The surface in play is a helix and a neighbouring strand on a short chain dehydrogenase from Bacillaceae, where glutamates and arginines sit among a few valines. The binder is a 124-residue nanobody that reaches this patch with its three CDR loops.

Target sequence: MRKVAIVTGGVSGIGKAICKELVGRHVFVIIADINEHDGRLLEAELNKDTSNARFVELNVIDFENVEHVISNVYEEFQRLDYLFNNAGIAMYGEIYDMTIDN

Starting nanobody: QVQLVESVGGLVQPGDSLRLSCAASGPFDRVQMIAWFRQVPGKEREFVSHIYRSGKTKYADSVEGRFTISRDSAKRTVYLQMNTLAPEDTAAYYCAASQYWGKSSTSPSGYDSWGQGTLVTVSS

Backbone model:
Amino acid sequence: MRKVAIVTGGVSGIGKAICKELVGRHVFVIIADINEHDGRLLEAELNKDTSNARFVELNVIDFENVEHVISNVYEEFQRLDYLFNNAGIAMYGEIYDMTIDN
Amino acid sequence: QVQLVESVGGLVQPGDSLRLSCAASGPFDRVQMIAWFRQVPGKEREFVSHIYRSGKTKYADSVEGRFTISRDSAKRTVYLQMNTLAPEDTAAYYCAASQYWGKSSTSPSGYDSWGQGTLVTVSS
């Protein structure tokens, strides 16, 4: 099964670079950002040859939004291997707990 | 915005099968999940089944093993095959879609587009 990562702030410079690096390592990337326009452009770029990424709108200060995104990613893909907190979610202890062993 | 239209339901006997369809139009490529809910008058809408964009499915305990959700992406249509119907399955059935993972997948509040509903009656 292909590994799955969420990258918060995935449309901005560093976040975008992380997304591209993960796709280069054959990791499926959830691009999580509030910027839908640029997020859809990045999604299309990363998916030009095959399905590598999916954009989701995420407001990192909306904790219910964050919890539902993580839960739905896990439910759909049955795994979540990496969470890159580039956008500054104050969840460092919870992030460790969300790195779920399969 | 995605528009959803359910097929006509029906009146059936206990033990019968019925297949509902939900035709989607509009920006279907942005839909993250499509679900079926049902509602008995005077009660809240109850989760029946959903299918994620990946094809992963989930069922309420009350219908698992009897109902099957499936999707035909070419026709932009989601189906609910309902087998071994019983009087307790009598309800208005609604198709719903969500463009966001940021909401509950089994609560009506997690869905932002709804069909008109279709009545399924299983005689008692």
């Amino acid at each position: 099964m292909r590994k799955v990562a969420i990258v918060t702030g995935g449309v901005s410079g560093i976040g975008k670079a992380i997304c591209k690096e993960l796709v280069g390592r054959h990791v499926f990337v959830i691009i999580a950002d509030i910027n839908e326009h640029d997020g859809r452009l990045l999604e299309a770029e990363l998916n030009k040859d095959t399905s590598n990424a999916r954009f989701v709108e995420l407001n990192v200060i909306d904790f219910e939004n964050v919890e539902h995104v993580i839960s739905n990613v896990y439910e759909e893909f049955q795994r979540l291997d990496y969470l890159f907190n580039n956008a500054g979610i104050a969840m460092y202890g919870e992030i460790y707990d969300m790195t779920i062993d399969n | 915005q995605v528009q959803l239209v359910e097929s006509v339901g029906g009146l059936v006997q206990p033990g019968d099968s019925l297949r509902l369809s939900c035709a989607a139009s509009g920006p279907f490529d942005r839909v993250q999940m499509i679900a079926w809910f049902r509602q008995v008058p005077g009660k809240e809408r109850e989760f029946v089944s959903h299918i994620y964009r990946s094809g992963k499915t989930k069922y309420a305990d009350s219908v698992e093993g009897r109902f099957t959700i499936s999707r035909d992406s070419a026709k932009r249509t989601v189906y609910l095959q309902m087998n071994t119907l019983a009087p307790e399955d009598t309800a208005a059935y609604y198709c719903a879609a969500s463009q966001y993972w940021g909401k509950s997948s089994t609560s009506p509040s997690g869905y932002d587009s709804w069909g008109q509903g279709t009545l399924v009656t299983v005689s008692s």

Every structure here is a computer model, and every outcome is a prediction drawn from those models, not a measurement. Residues are numbered sequentially along each chain, without an antibody numbering scheme. Each trial mutates the current lead, initially the starting nanobody.

## Trial 1: Two basic residues

What does Arg30→Met + Lys56→Leu do? It gives a poorer predicted binder. In the lead, CDR1's Arg30 forms a salt bridge with target Glu36, and CDR2's Lys56 rests against target Glu76 and Gln78. Losing two positive charges near glutamates may hurt, but the variant has no reliable pose to check.

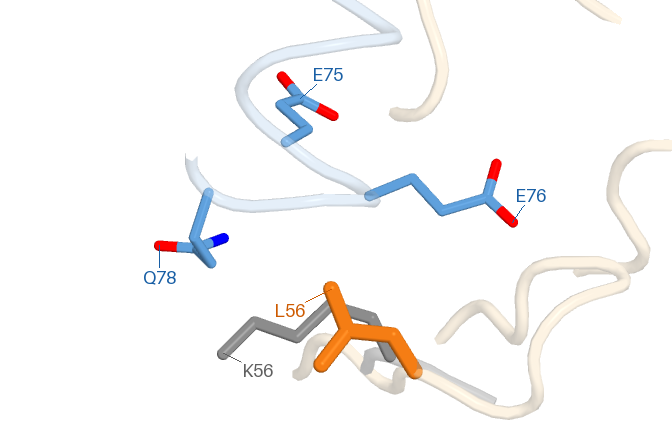
Lys56→Leu near Glu75, Glu76 and Gln78, with the old side chain gray, the new one orange and target residues blue. Each close-up shows one of several predicted models, with close polar atoms joined by dashes; the text follows the consensus of the predictions, so the two can differ.

## Trial 2: An acid in CDR2

How does Tyr52→Glu + Ser104→His fare? The predicted loss is large. Tyr52 hydrogen-bonds to target Asn72 and Glu75 and lies against Glu76, while CDR3's Ser104 only grazes target His68. The variant cannot be placed confidently, though a glutamate facing two others would plausibly be repelled.

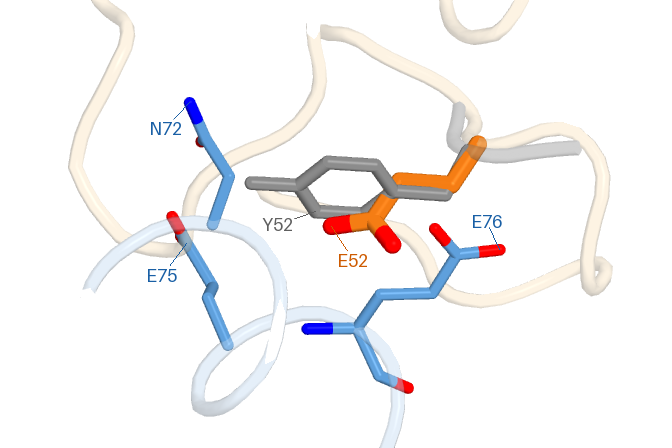
Tyr52→Glu, overlaid on the earlier pose, beside target Asn72, Glu75 and Glu76.

## Trial 3: Two asparagines

What about Tyr52→Asn + Gly102→Asn? This is a poorer predicted binder, with an uncertain pose. Position 52 loses its ring, and CDR3's Gly102, which skims target Asn65, His68 and Val69, gains a side chain. Either could be responsible.

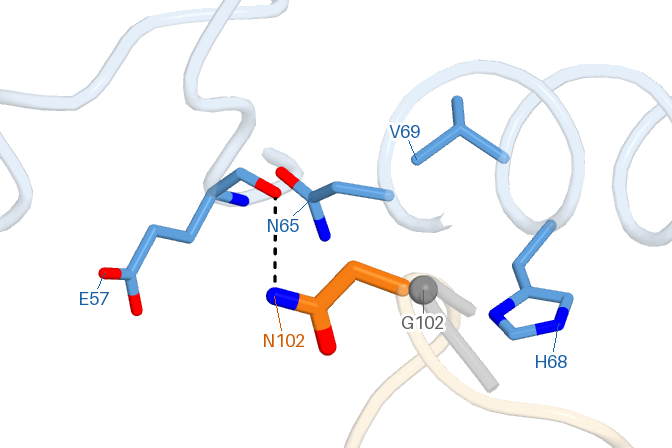
Gly102→Asn near target Glu57, Asn65, His68 and Val69.

## Trial 4: The CDR3 tryptophan

Where does Trp101→Leu + Ser109→Asp take the design? To a predicted gain, and both mutations are kept. Trp101 spreads across target Ile30, Arg54, Val56, Val69, Asn72, Val73 and Phe77 and hydrogen-bonds to Glu76. Leucine touches only Val56, Val69 and Asn72, but preserves the backbone hydrogen bonds to the last two.

Position 109 has no steady contact either way. The binder's Arg53 gains a salt bridge to target Glu43 as Arg30 loses its own. Leucine may simply fit more comfortably, though the pair shares the credit.

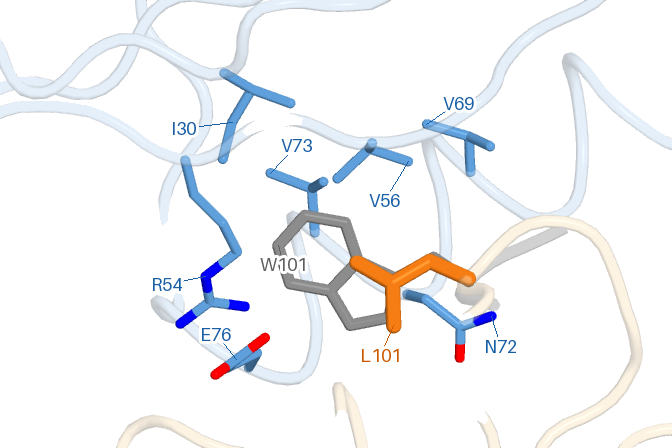
Trp101→Leu among target residues including Val56, Val69 and Asn72.

## Trial 5: Trading serine and glycine

What comes of Ser54→Gly + Gly102→Ser? A much poorer predicted binder, with no dependable pose. In the lead, Ser54 holds target Glu76 through side-chain and backbone hydrogen bonds, and Gly102's backbone bonds to target Asn65. Removing the hydroxyl at 54 or crowding 102 could each disturb the fit.

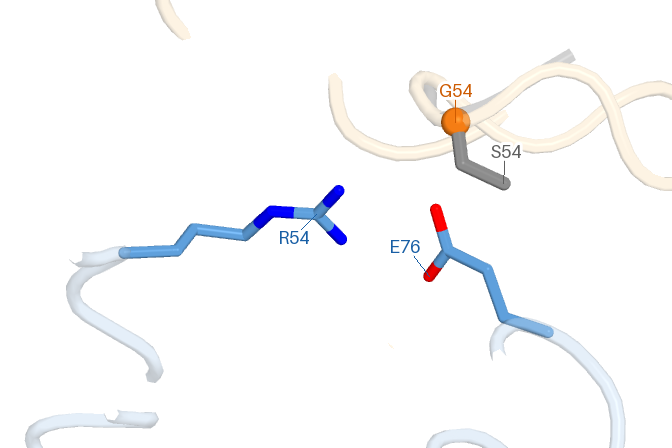
Ser54→Gly, overlaid on the earlier pose, with target Arg54 and Glu76.

## Trial 6: Alanine and glutamine

How does Lys56→Ala + Ser104→Gln compare? It is a better predicted binder and becomes the current lead. Alanine still meets target Glu76 but gives up Gln78, and Gln104 brushes target His68 as serine did. Arg53's salt bridge disappears. These contacts do not explain the gain, but lysine is evidently dispensable.

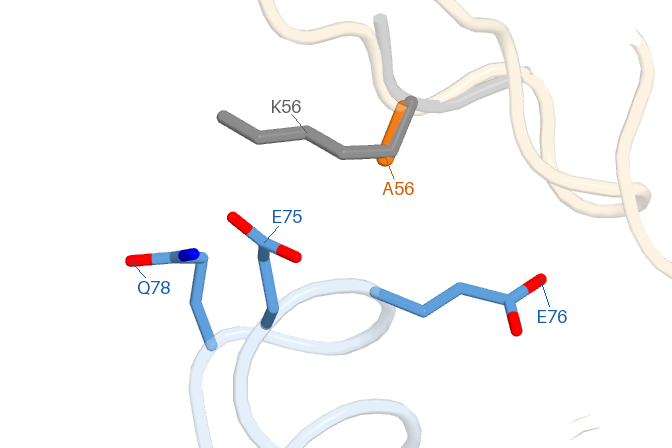
Lys56→Ala beside target Glu75, Glu76 and Gln78.

## Trial 7: One extra methyl

Does Ser54→Thr matter? The prediction is essentially unchanged, so the lead stays. Threonine keeps both hydrogen bonds to target Glu76 and also reaches Phe77, while the binder's Arg53 adds a backbone bond to Glu76. There appears to be room for the methyl, but little reward.

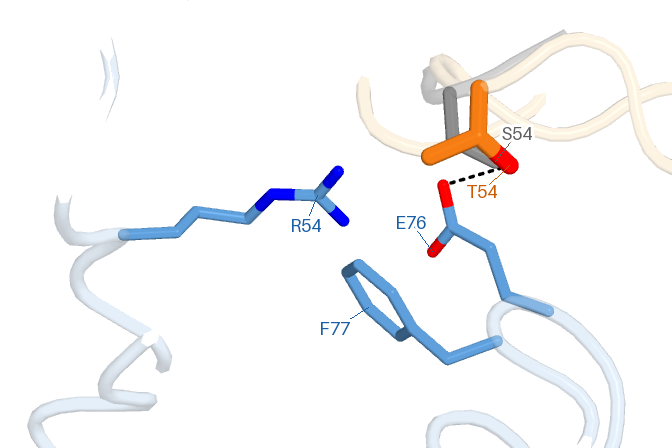
Ser54→Thr with target Arg54, Glu76 and Phe77.

## Trial 8: Neighbours in CDR3

What follows from Tyr100→Asn + Leu101→Val? A large predicted loss. Tyr100 lies against target Glu57, which asparagine hardly reaches. Valine still meets target Val56 but loses leucine's packing on Asn72 and backbone bond to Val69. The binder's Tyr52 also lets go of Asn72, suggesting that the shorter pair loosens the surrounding interface.

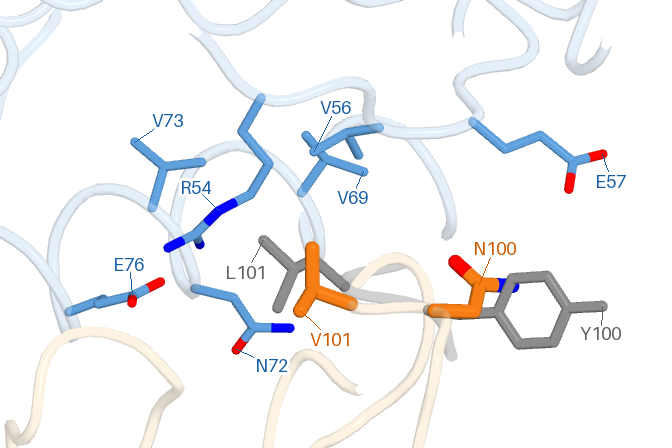
Tyr100→Asn + Leu101→Val near target Val56, Glu57, Val69 and Asn72.

## Trial 9: Across two loops

What happens with Tyr52→Phe + Ser54→Thr + Gln99→Arg + Ser105→Leu? Predicted binding improves, and all four carry forward. Phenylalanine gives up tyrosine's hydrogen bonds yet still covers target Asn72, Glu75 and Glu76, so the hydroxyl seems optional. The binder's His50 now hydrogen-bonds to Glu75, while Lys58 loses its salt bridge there.

Thr54 again reaches target Phe77. Arg99 and Leu105 only graze target Glu36 and Asn72, respectively. Threonine was neutral alone, and no single mutation can claim this gain.

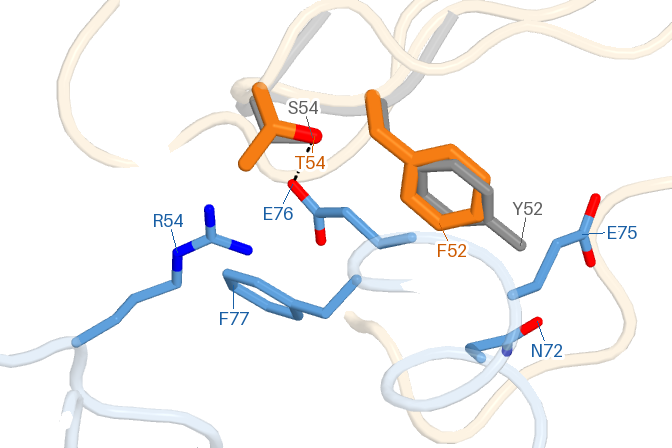
Tyr52→Phe and Ser54→Thr against target Asn72, Glu75, Glu76 and Phe77.

## Trial 10: Arginine facing arginine

What is the effect of Arg53→Phe? A poorer predicted binder results. Despite their like charges, the binder's Arg53 packs against target Arg54, and its backbone bonds to Glu76. Phenylalanine scarcely touches either, and the binder's Gln32 loses its hydrogen bond to Arg54. Those losses apparently outweigh relief from repulsion and the return of Arg30's salt bridge.

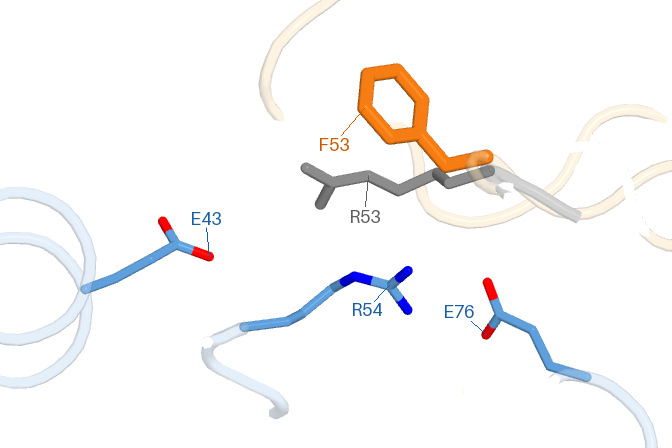
Arg53→Phe near target Glu43, Arg54 and Glu76.

## Trial 11: Tyrosine and glycine

How does Phe52→Tyr + Leu101→Gly turn out? It is a far poorer predicted binder. Tyrosine hydrogen-bonds to target Glu75 but slips off Asn72. Glycine loses leucine's packing and backbone bond at Asn72 and barely reaches Val56, probably leaving a hydrophobic spot unfilled. Lys58's restored salt bridge does not compensate.

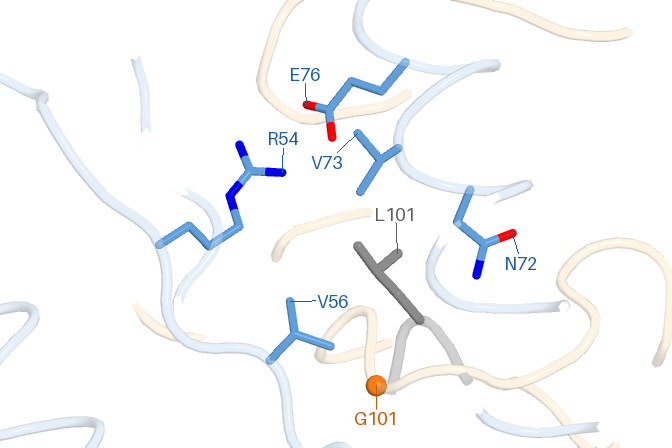
Leu101→Gly with target Val56, Asn72 and Val73.

## Trial 12: Two new rings

And Arg30→Tyr + Phe52→His? The predicted loss is steep, and the pose is unresolved. Arg30, here resting on target Arg40, loses its charge, while the ring covering target Asn72, Glu75 and Glu76 becomes smaller and more polar. Their effects cannot be separated.

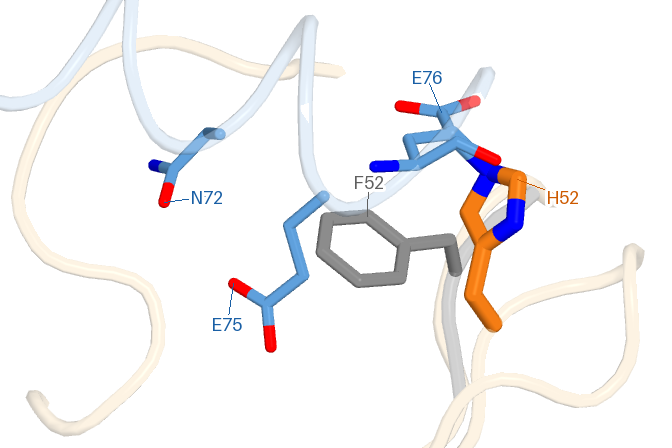
Phe52→His beside target Asn72, Glu75 and Glu76.

## Trial 13: Two original residues

What does Phe52→Tyr + Leu101→Trp bring? Another large predicted loss. Tryptophan regains its broad footprint, including target Ile30, Val73 and Phe77, and its hydrogen bond to Glu76. Tyrosine again trades Asn72 for a bond to Glu75. The contact gains do not explain the result. Together with trial 4, it hints that tryptophan is too bulky, although tyrosine may contribute.

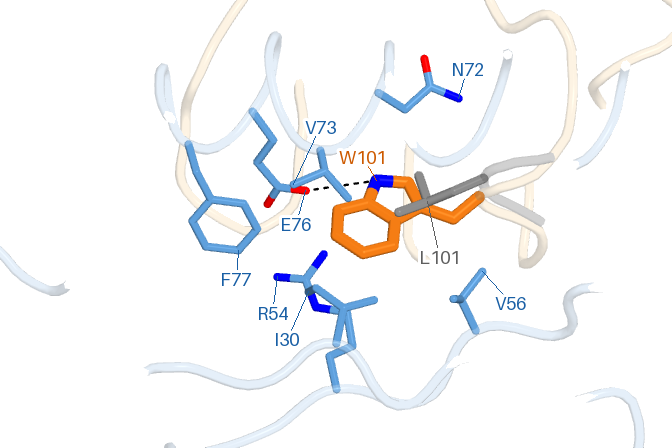
Leu101→Trp among target residues including Ile30, Val56, Val73 and Phe77.

## Trial 14: Across three loops

How about Phe28→Tyr + Thr54→Ser + Ala56→Arg + Gly110→Ala? The combination is a poorer predicted binder. Arg56 hydrogen-bonds to target Gln78 and the backbone of Glu75, while Ser54 keeps Glu76 but loses Phe77. Positions 28 and 110 stay out of steady contact. The new bonds may come at a price, since the binder's His50 releases Glu75 and Phe52 leaves Asn72.

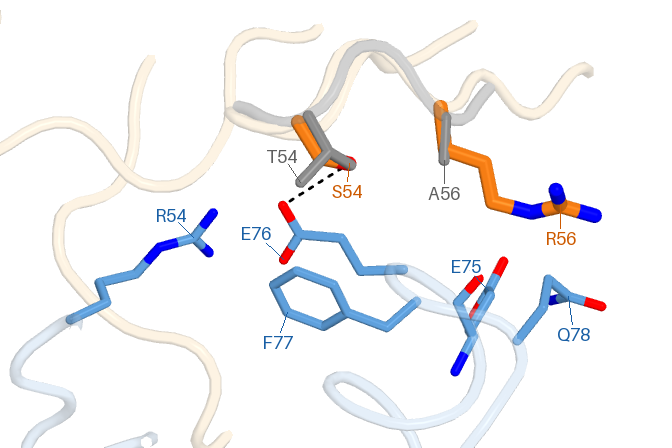
Thr54→Ser and Ala56→Arg near target Glu75, Glu76, Phe77 and Gln78.

## Trial 15: A CDR1 methionine

Does Met33→Val make a difference? Yes, it is a predicted gain, and valine is kept. Neither residue steadily touches the target, and the only contact change is Phe52 leaving target Asn72. The effect may be indirect, perhaps through how the loop is supported.

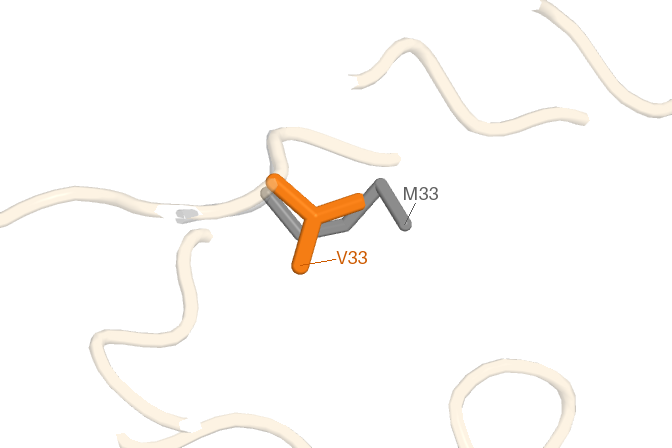
Met33→Val, with no target residue close enough to draw.

## Trial 16: Two serines

What does Gly102→Ser + Leu105→Ser do? It produces a predicted loss. Ser102 presses against target Asn65 in place of glycine's backbone hydrogen bond, and Ser105 swaps leucine's packing on target Asn72 for a hydrogen bond. Small polar groups may be poor substitutes for that close fit.

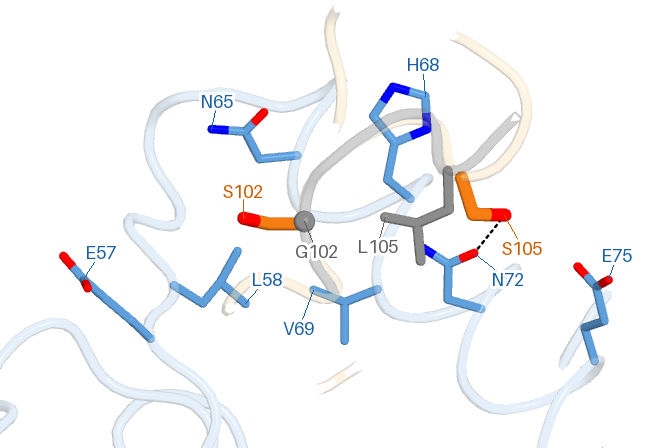
Gly102→Ser + Leu105→Ser near target Asn65, His68, Val69 and Asn72.

## What this target wants

The best design is the lead from trial 15, a far better predicted binder than the start, with a confidently modelled interface.

Final nanobody: QVQLVESVGGLVQPGDSLRLSCAASGPFDRVQVIAWFRQVPGKEREFVSHIFRTGATKYADSVEGRFTISRDSAKRTVYLQMNTLAPEDTAAYYCAASRYLGKQLTSPDGYDSWGQGTLVTVSS

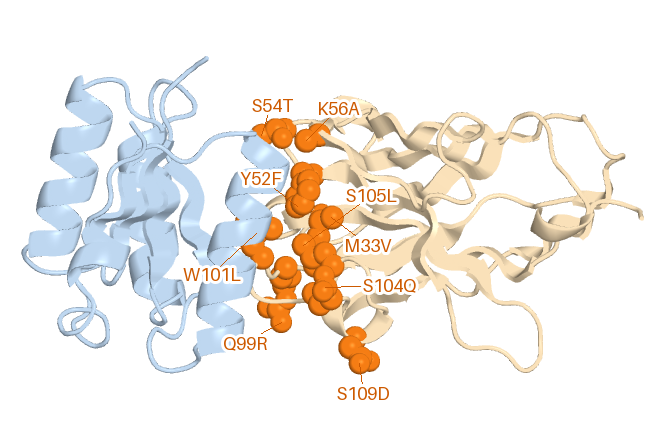
The final complex, with the target pale blue, the binder pale orange and changed side chains as orange spheres.

In CDR3, the predictions favor a medium hydrophobic side chain at 101: leucine covers target Val56 and Asn72 while its backbone bonds to the helix. Around it, they favor Tyr100 on target Glu57, Gly102 by Asn65 and Leu105 on Asn72.

In CDR2, they favor phenylalanine at 52 over target Glu75 and Glu76, arginine at 53 against target Arg54, serine or threonine at 54 to bond with Glu76, and alanine at 56. In CDR1, Arg30 pairs with target Glu36, and valine is preferred to methionine at 33.

The predictions argue against phenylalanine at 53, acidic or smaller polar residues at 52, any side chain at 102, and shrinking or greatly enlarging Leu101. Only positions 33, 53 and 54 were changed alone, so the other preferences are tentative. Extra contacts, by themselves, are an unreliable guide to a better predicted binder.